# A Helical Minibinder against a Stress Responsive Protein

The target is a stress responsive protein from Bacteroidota, possibly one domain of a longer chain.

Target sequence: MIRHIVMFKLKQEYSAEEKAKYAAEIKEKLVMLPAKIPVIKKYEVGLDVLQTDRSYDIVLIAEFEDIKALDKYTVHPDHQEAVVLIRKHRNEIAVLDYKF

Starting design, an 80-residue minibinder: QRRRRRRNFSFDDDDDDEEILDTLYDIYDMFKEYIEEEGFGEEARELLEEFKYALDNGEDAIEEAMMYFRKLARMLGLYI

A model of the two together, with the target as the first chain:
Amino acid sequence: MIRHIVMFKLKQEYSAEEKAKYAAEIKEKLVMLPAKIPVIKKYEVGLDVLQTDRSYDIVLIAEFEDIKALDKYTVHPDHQEAVVLIRKHRNEIAVLDYKF
Amino acid sequence: QRRRRRRNFSFDDDDDDEEILDTLYDIYDMFKEYIEEEGFGEEARELLEEFKYALDNGEDAIEEAMMYFRKLARMLGLYI
């Protein structure tokens, strides 16, 4: 099994209202992916609640059977459309993939 | 655009490699448009050409194309 964890911060120039709007839009687009991408075994999207200077804004936690399944997810057109939306609004991103 | 078609992915074990390859052609089209819209420079266009060449030349197409996909996606900030 592979656990895929992604965190990103939205652009610093965004107001709190803009961050909330764009975070909700991104979450909505991401949570639609499990229905379109069968290799996703588990999929969770969370929005940060503390909003400190050290906080990221959005987390994605997903599970895949193996690296081949993760690759199928990564190149999926619906996933890449979500990635383009994220890229438009994010300033920073961190990614971790590990076996369990 | 040799095997271009619109798809919802439905995974069939017998066709996994063909599905991945078709997906990568779709991604090529998306990245080409993204490079143009966002105004990326010559380095991105060169990687895009290498990606297309890997897709078109068949032998180890998926493995080589995935390598260029990762490089190009990283350059564009689209590797998640």

All structures and outcomes here are computed from modelled interfaces; none was measured by experiment.

## 1. L24M

This mutant carries one change, L24M, in helix 1 of the binder. It is predicted to strengthen binding, and L24M is carried forward. In the starting design, L24 rests against V75, a valine on a target helix. M24 touches the same valine, so the listed contacts do not change. Both side chains are nonpolar and suit a nonpolar neighbor. Methionine's longer, more flexible chain may settle against V75 a little better, though the contacts alone do not show it.

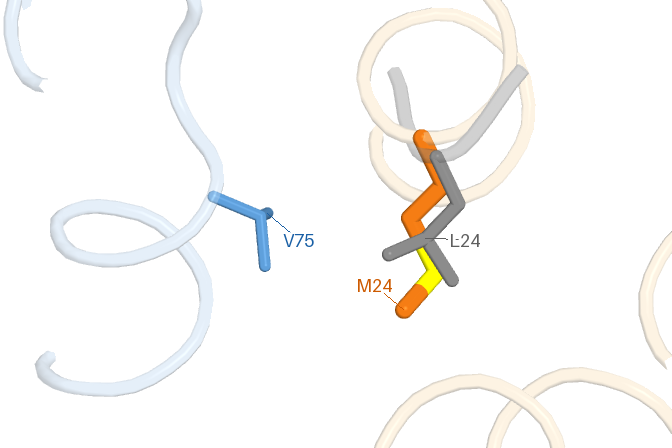
Close-up of L24M beside target residue V75, with the old side chain in gray, the new one in orange and the target in blue. Throughout, dashed lines are the polar contacts of just the one model drawn; the text follows the consensus of the predictions, so the two can differ.

## 2. D16N/I27L/G77K

Three changes come together here: D16N and I27L in helix 1, and G77K in a loop near the binder's C-terminus. The mutant comes out far behind the best design so far in the prediction, and none of the three is kept. Before the changes, D16 forms a salt bridge with the target's K72, I27 lies against V75 and Q80, and the backbone of G77 hydrogen-bonds to R90. Afterwards the model finds no reliable placement for the binder, so the new contacts cannot be read. Asparagine has no charge to offer a lysine, which may contribute, but the three changes cannot be told apart.

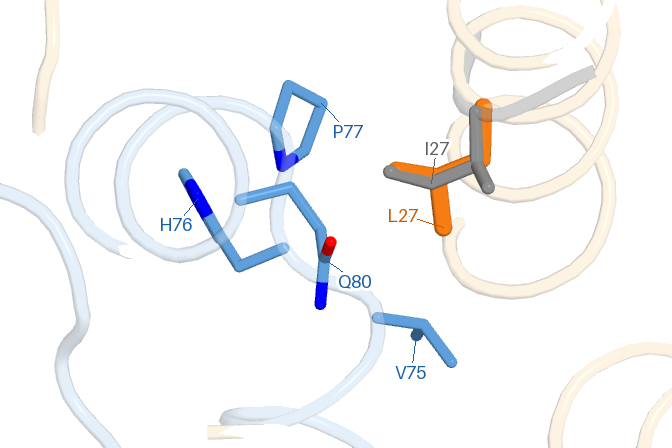
Close-up of I27L, with the mutant laid onto the earlier design's pose, near target residues V75, H76, P77 and Q80.

## 3. T23D

The single change is T23D, in helix 1, next to M24. It is predicted to strengthen binding by a large margin, and it joins L24M in the best design so far. T23 touches P77 on the target; D23 touches P77 and also V75. The extra contact points the right way, but a valine and a proline give a negative charge no obvious partner. The contacts therefore leave most of this large predicted gain unexplained.

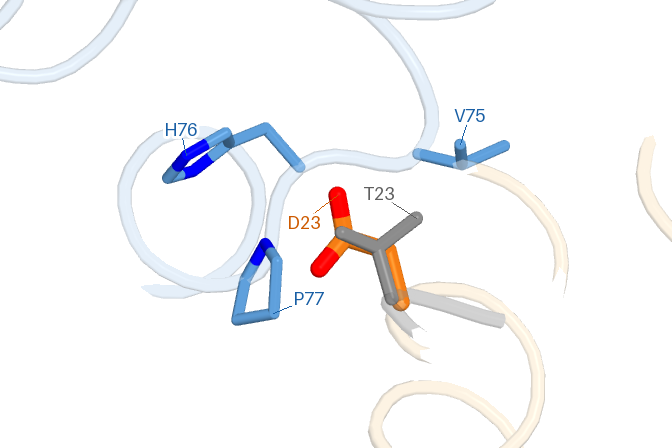
Close-up of T23D near target residues V75, H76 and P77.

## 4. E19D/F69Q/L76I

This mutant combines E19D in helix 1 with F69Q and L76I in helix 3. It is predicted to weaken binding greatly, and the best design so far stands. E19 had a salt bridge with K72, whereas D19 holds no lasting contact with the target. F69 lay against T74 and V75; Q69 only grazes T74 and Q80. Position 76 has a marginal contact with R87 both before and after. Elsewhere, D26 and M30 lose P77, and M30 also loses E81, while D16 gains a contact with K72 and Y79 gains I93 and V95. A likely part of the loss is the swap of a large aromatic ring for a polar side chain beside V75, but the shorter acid at position 19 may matter too.

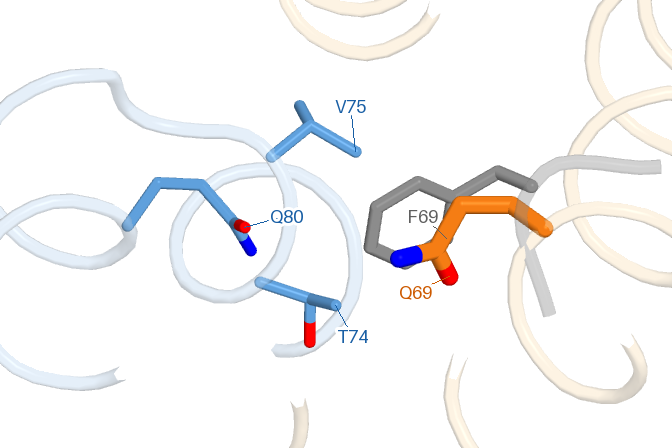
Close-up of F69Q near target residues T74, V75 and Q80.

## 5. R70H

The one change is R70H, in helix 3. It is predicted to be very harmful, so R70 stays. The arginine forms a salt bridge with D71 of the target, and the histidine makes no lasting contact there. Histidine is shorter and often uncharged near neutral pH, which probably makes it a poor partner for an aspartate in this spot. The rest of the interface shifts as well: F31 loses Q80, Y79 loses T74 and I80 loses I86. In return, D16 touches K72 and the backbone of G77 hydrogen-bonds to R87.

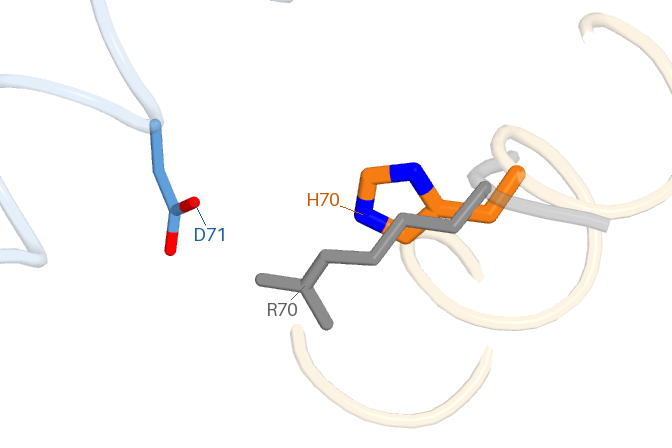
Close-up of R70H near target residue D71.

## 6. D16L/E19P/I20L

Three changes fall close together in helix 1: D16L, E19P and I20L. The mutant is predicted to weaken binding, and nothing is carried forward. D16 and E19 both formed salt bridges with K72, and neither L16 nor P19 keeps a stable contact with the target. L20 still rests on K72, as I20 did. The neighboring D17 also loses its salt bridge with K68. The simplest inference is that this lysine-rich patch loses the negative charges that faced it. Proline also tends to disrupt helices, and the combination does not show how much each change costs.

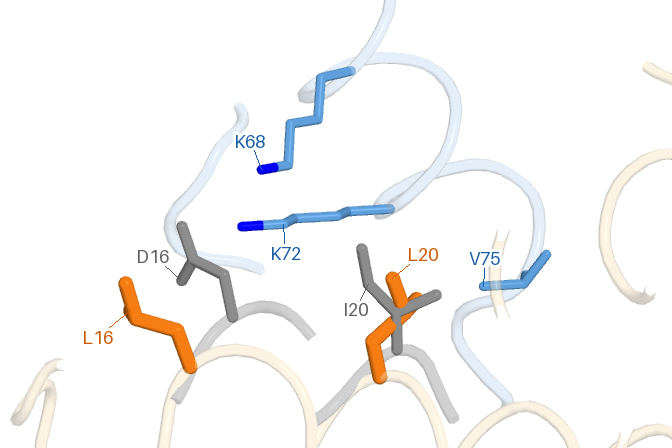
Close-up of D16L and I20L near target residues K68, K72 and V75.

## 7. F31A

The single change is F31A, in the middle of helix 1. The mutant comes out far behind in the prediction, and F31 is retained. The phenylalanine lies against Q80, while the alanine is too small to keep a steady contact with the target. D26 and M30 lose P77, and M30 loses E81. New contacts appear between Y34 and R87, between Y79 and H4, and between the backbone of L76 and R90, yet they do not make up the difference. Removing the bulk of the ring probably leaves a gap that the rest of the binder cannot fill.

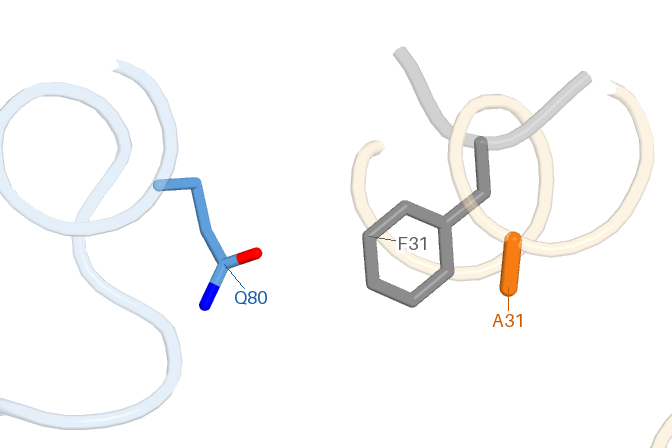
Close-up of F31A near target residue Q80.

## 8. M24W

This mutant changes M24, the methionine gained earlier in helix 1, to tryptophan. It is predicted to be very harmful, and M24 stays. W24 still touches V75, as M24 did, and I27 gains a contact with P77. However, F31 loses its contact with Q80. The broad, rigid ring system may be too bulky here and push its surroundings out of place, even though its own contact survives.

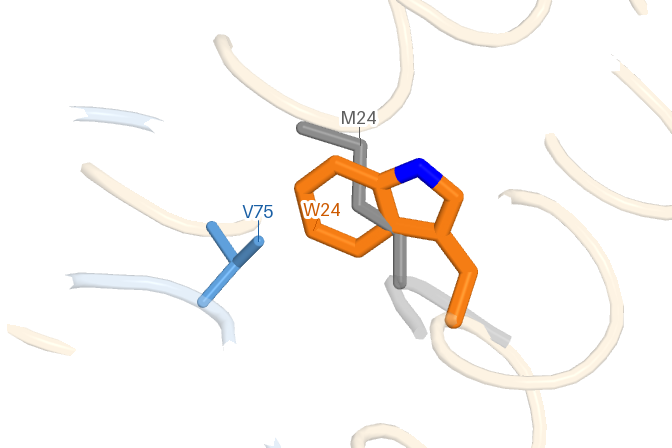
Close-up of M24W near target residue V75.

## 9. D23T/M24F/R70M

Here D23T and M24F in helix 1 are combined with R70M in helix 3. The prediction puts this mutant far behind the best design so far, which is unchanged. T23 keeps both V75 and P77, and F24 keeps V75. The clear local loss is at position 70, where M70 makes no steady contact in place of the salt bridge between R70 and D71. F31 also loses Q80. An uncharged methionine cannot pair with an aspartate, which plausibly accounts for some of the drop, but the other two changes may share in it.

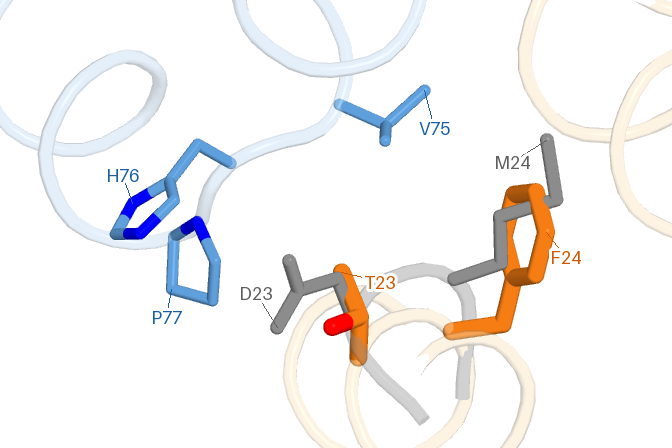
Close-up of D23T and M24F near target residues V75, H76 and P77.

## 10. Y34V

The change is Y34V, toward the end of helix 1. It is predicted to weaken binding greatly, so the tyrosine remains. Y34 has only a light contact with V84 and R87, and V34 has no lasting one. M30 loses P77, while E38 gains a salt bridge with R87. Valine is much smaller than tyrosine and probably cannot span the same space. Still, the contacts at this position are too slight to explain so large a predicted loss in full.

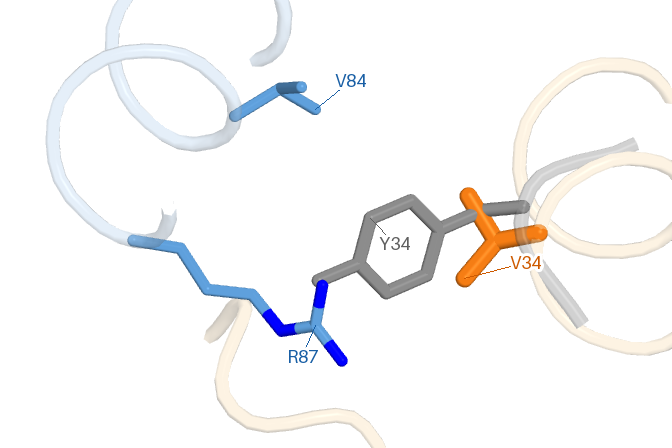
Close-up of Y34V near target residues V84 and R87.

## 11. D26A

The single change is D26A, in helix 1. It is predicted to be harmless, with binding about the same, and the best design so far is kept as it was. D26 rests against P77, and A26 only brushes it. Proline offers no charge for an aspartate to pair with, so there is probably little at this position to lose.

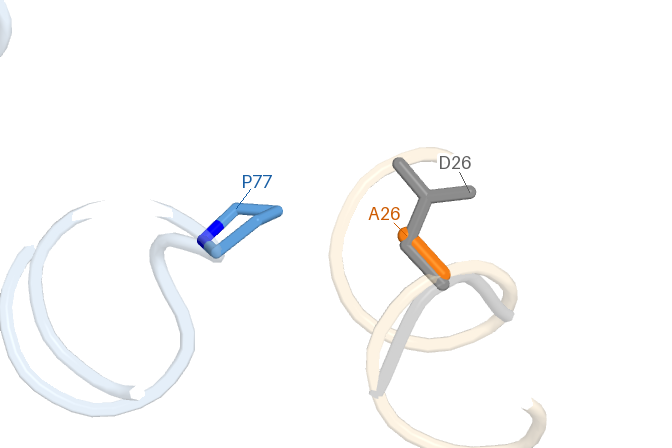
Close-up of D26A near target residue P77.

## 12. I20M/I27V/I62F

Three changes come together: I20M and I27V in helix 1, and I62F in helix 3. The mutant is predicted to strengthen binding, and all three join L24M and T23D in the best design so far. I20 touched only K72, whereas M20 reaches K68, D71, K72 and V75. V27 trades V75 for P77 and keeps Q80. F62 makes a faint contact with K68 where I62 made none that lasted. D16 also comes to rest against K72, alongside its salt bridge. The long, flexible methionine shows the broadest new contact and may account for much of the gain, but no mutant separates it from the other two changes.

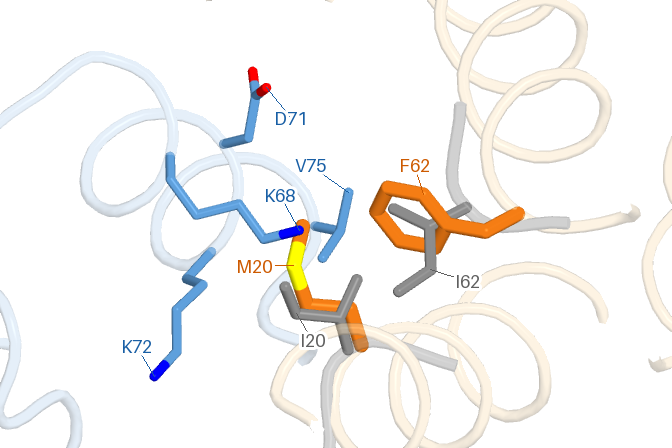
Close-up of I20M and I62F near target residues K68, D71, K72 and V75.

## 13. M24F/F31E/G77N

This mutant joins M24F and F31E in helix 1 to G77N in the C-terminal loop. It is predicted to be very harmful, and none of the changes is kept. F24 holds on to V75. E31 gives up Q80 for a salt bridge with R87, and N77 touches I93 but loses the backbone hydrogen bond that G77 made to R90. V27 swaps P77 for V75, M20 loses K68 and D26 loses P77, while M30 gains V83 and V84. Even a new salt bridge does not rescue the mutant, perhaps because the glutamate cannot replace the bulk of an aromatic ring. The shares of the three changes remain unresolved.

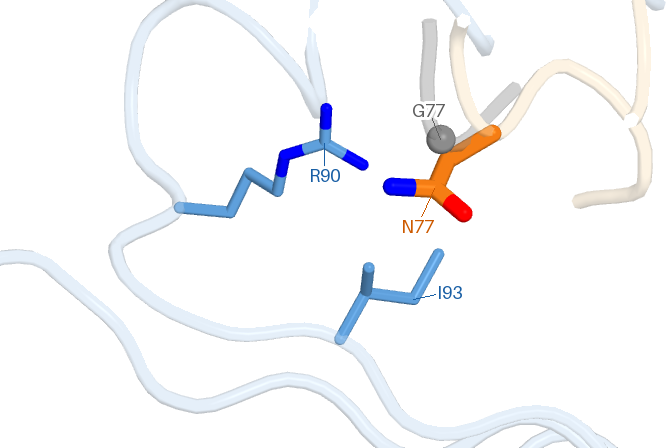
Close-up of G77N, with the old binder laid onto the new pose, near target residues R90 and I93.

## 14. F31L

Position 31 changes alone here, from phenylalanine to leucine. The mutant is predicted to bind far more weakly than the best design so far, which keeps F31. L31 retains only a trace of the contact with Q80. V27 gains V75, but D16 loses its packing on K72, M20 loses K68 and D23 loses V75. Leucine is nonpolar and fairly large, so greasiness alone does not seem to be enough; the wide, flat ring is probably what suits this spot.

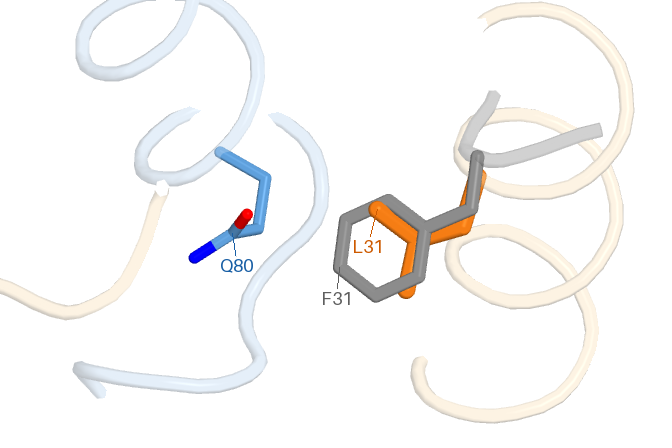
Close-up of F31L near target residue Q80.

## 15. L78F

The change is L78F, in the C-terminal loop. It comes out far behind in the prediction, and L78 stays. The leucine touches V83, V84 and R87, and the phenylalanine keeps V83 and R87 but loses V84. Farther away, D16 loses its packing on K72, and D26 and V27 lose P77, while V27 gains V75 and Y34 gains R87. The larger, stiffer ring probably fits this part of the surface less well than the compact leucine.

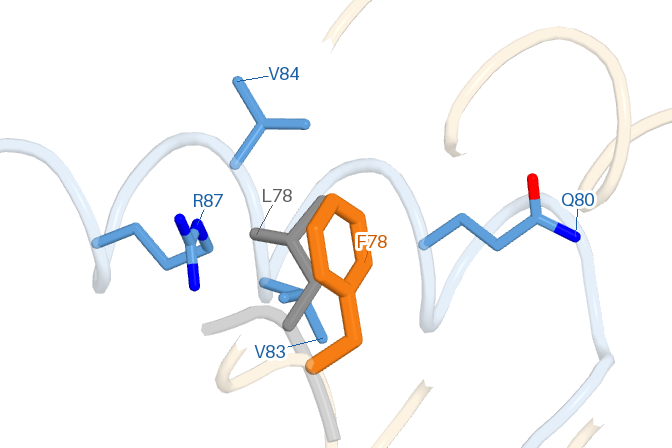
Close-up of L78F near target residues Q80, V83, V84 and R87.

## 16. M30I

The single change is M30I, in helix 1. It is predicted to make no real difference, and the best design so far stays as it was. M30 touches P77, Q80 and E81; I30 keeps P77 and E81 and gives up Q80. Both side chains are nonpolar and of similar bulk, which may be why one can stand in for the other.

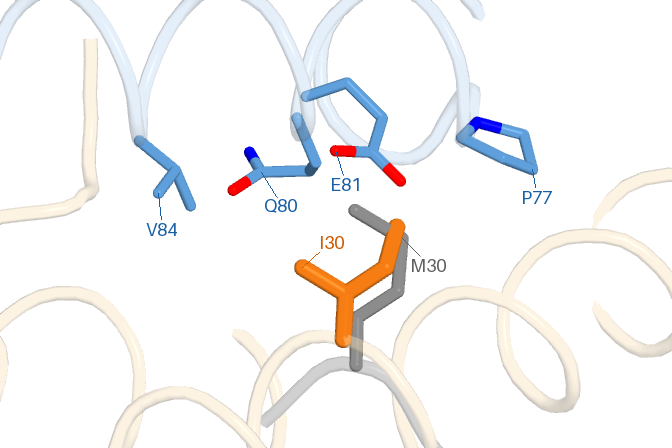
Close-up of M30I near target residues P77, Q80, E81 and V84.

## 17. E19I

Position 19 in helix 1 changes alone, from glutamate to isoleucine. The mutant is predicted to weaken binding, so E19 is retained. The salt bridge with K72 disappears, and I19 finds no steady contact to replace it. The neighboring M20 loses K68 and V75. An uncharged side chain cannot pair with the lysine, which is the likeliest reason for the loss.

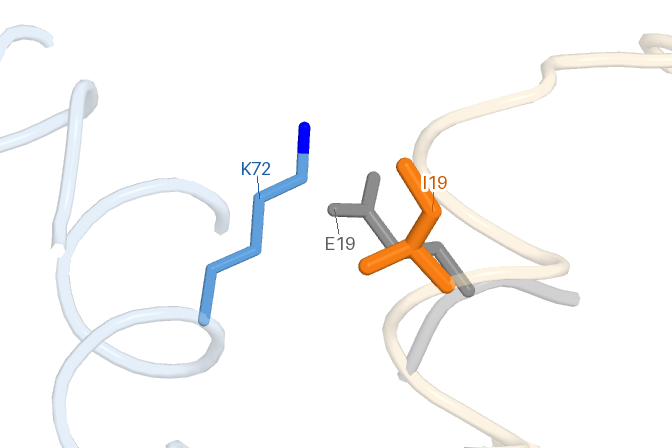
Close-up of E19I near target residue K72.

## 18. Y79M

The change is Y79M, in the C-terminal loop. It is predicted to be harmless, neither helping nor hurting noticeably, and Y79 stays. Both the tyrosine and the methionine rest against T74. D23 gains a contact with H76, and I80 loses one with I86. The contact with T74 apparently does not depend on an aromatic ring.

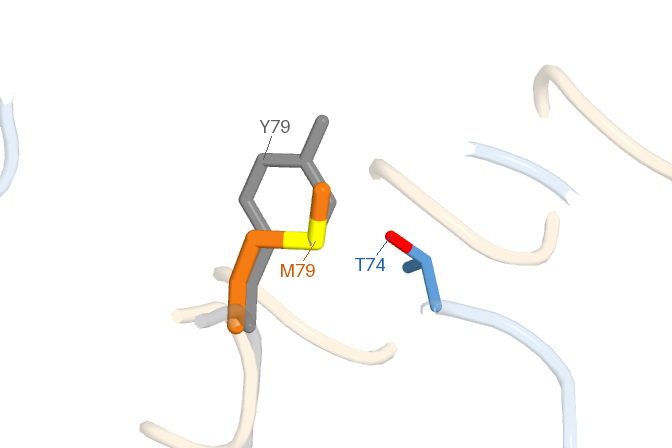
Close-up of Y79M near target residue T74.

## The final design

The overall best is the mutant from section 12, which carries I20M, T23D, L24M, I27V and I62F. It is predicted to bind far more strongly than the starting design.

Final design: QRRRRRRNFSFDDDDDDEEMLDDMYDVYDMFKEYIEEEGFGEEARELLEEFKYALDNGEDAFEEAMMYFRKLARMLGLYI

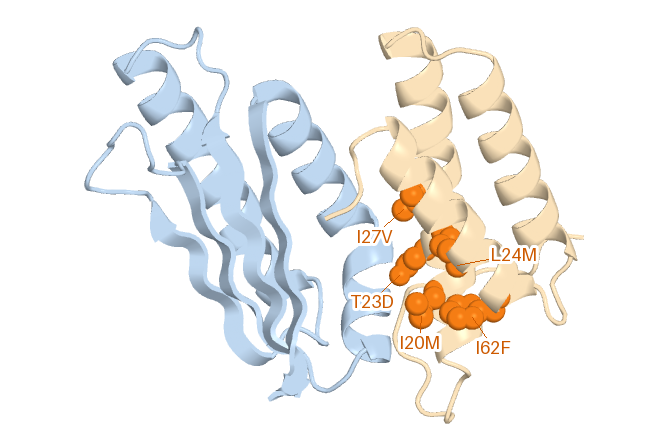
The whole final complex, with the target in pale blue, the binder in pale orange and the side chains that differ from the start as orange spheres.

## What this target wants from a binder

The predictions favor a binder whose first helix opens with negative charge. The target's K68 and K72 face D16, D17 and E19. Losing the acid at position 19 alone is predicted to hurt, and the mutants that replace D16 also fall behind, though always with other changes. On the other side of the site, the target's D71 calls for a positive charge: R70 is best left as arginine, since histidine alone is predicted to be very harmful.

Around V75, P77 and Q80, the predictions favor side chains of a particular shape. Position 24 does best with methionine; tryptophan alone is predicted to be very harmful, and phenylalanine appears only in mutants that fall far behind. Position 31 needs its phenylalanine, as alanine and leucine each fail badly in the prediction. Y34 is also worth keeping over valine. F69 probably belongs with them, although its only replacement came with other changes. Aspartate at position 23 is strongly favored over threonine, for reasons the contacts do not make clear. Methionine at 20, valine at 27 and phenylalanine at 62 are favored as a set, with their separate merits unknown.

In the C-terminal loop, L78 suits V83, V84 and R87 better than a phenylalanine does. G77, whose backbone bonds to R90, is best left alone, though the evidence comes only from combined changes. Positions 26, 30 and 79 tolerate the single changes seen here, so they offer some freedom.

What to avoid, then, is uncharged side chains opposite the lysines or D71, larger rings at positions 24 and 78, and anything smaller than the aromatic rings at 31 and 34. A contact that survives a change is no guarantee: W24 still touches V75, yet its mutant is predicted to bind much more weakly.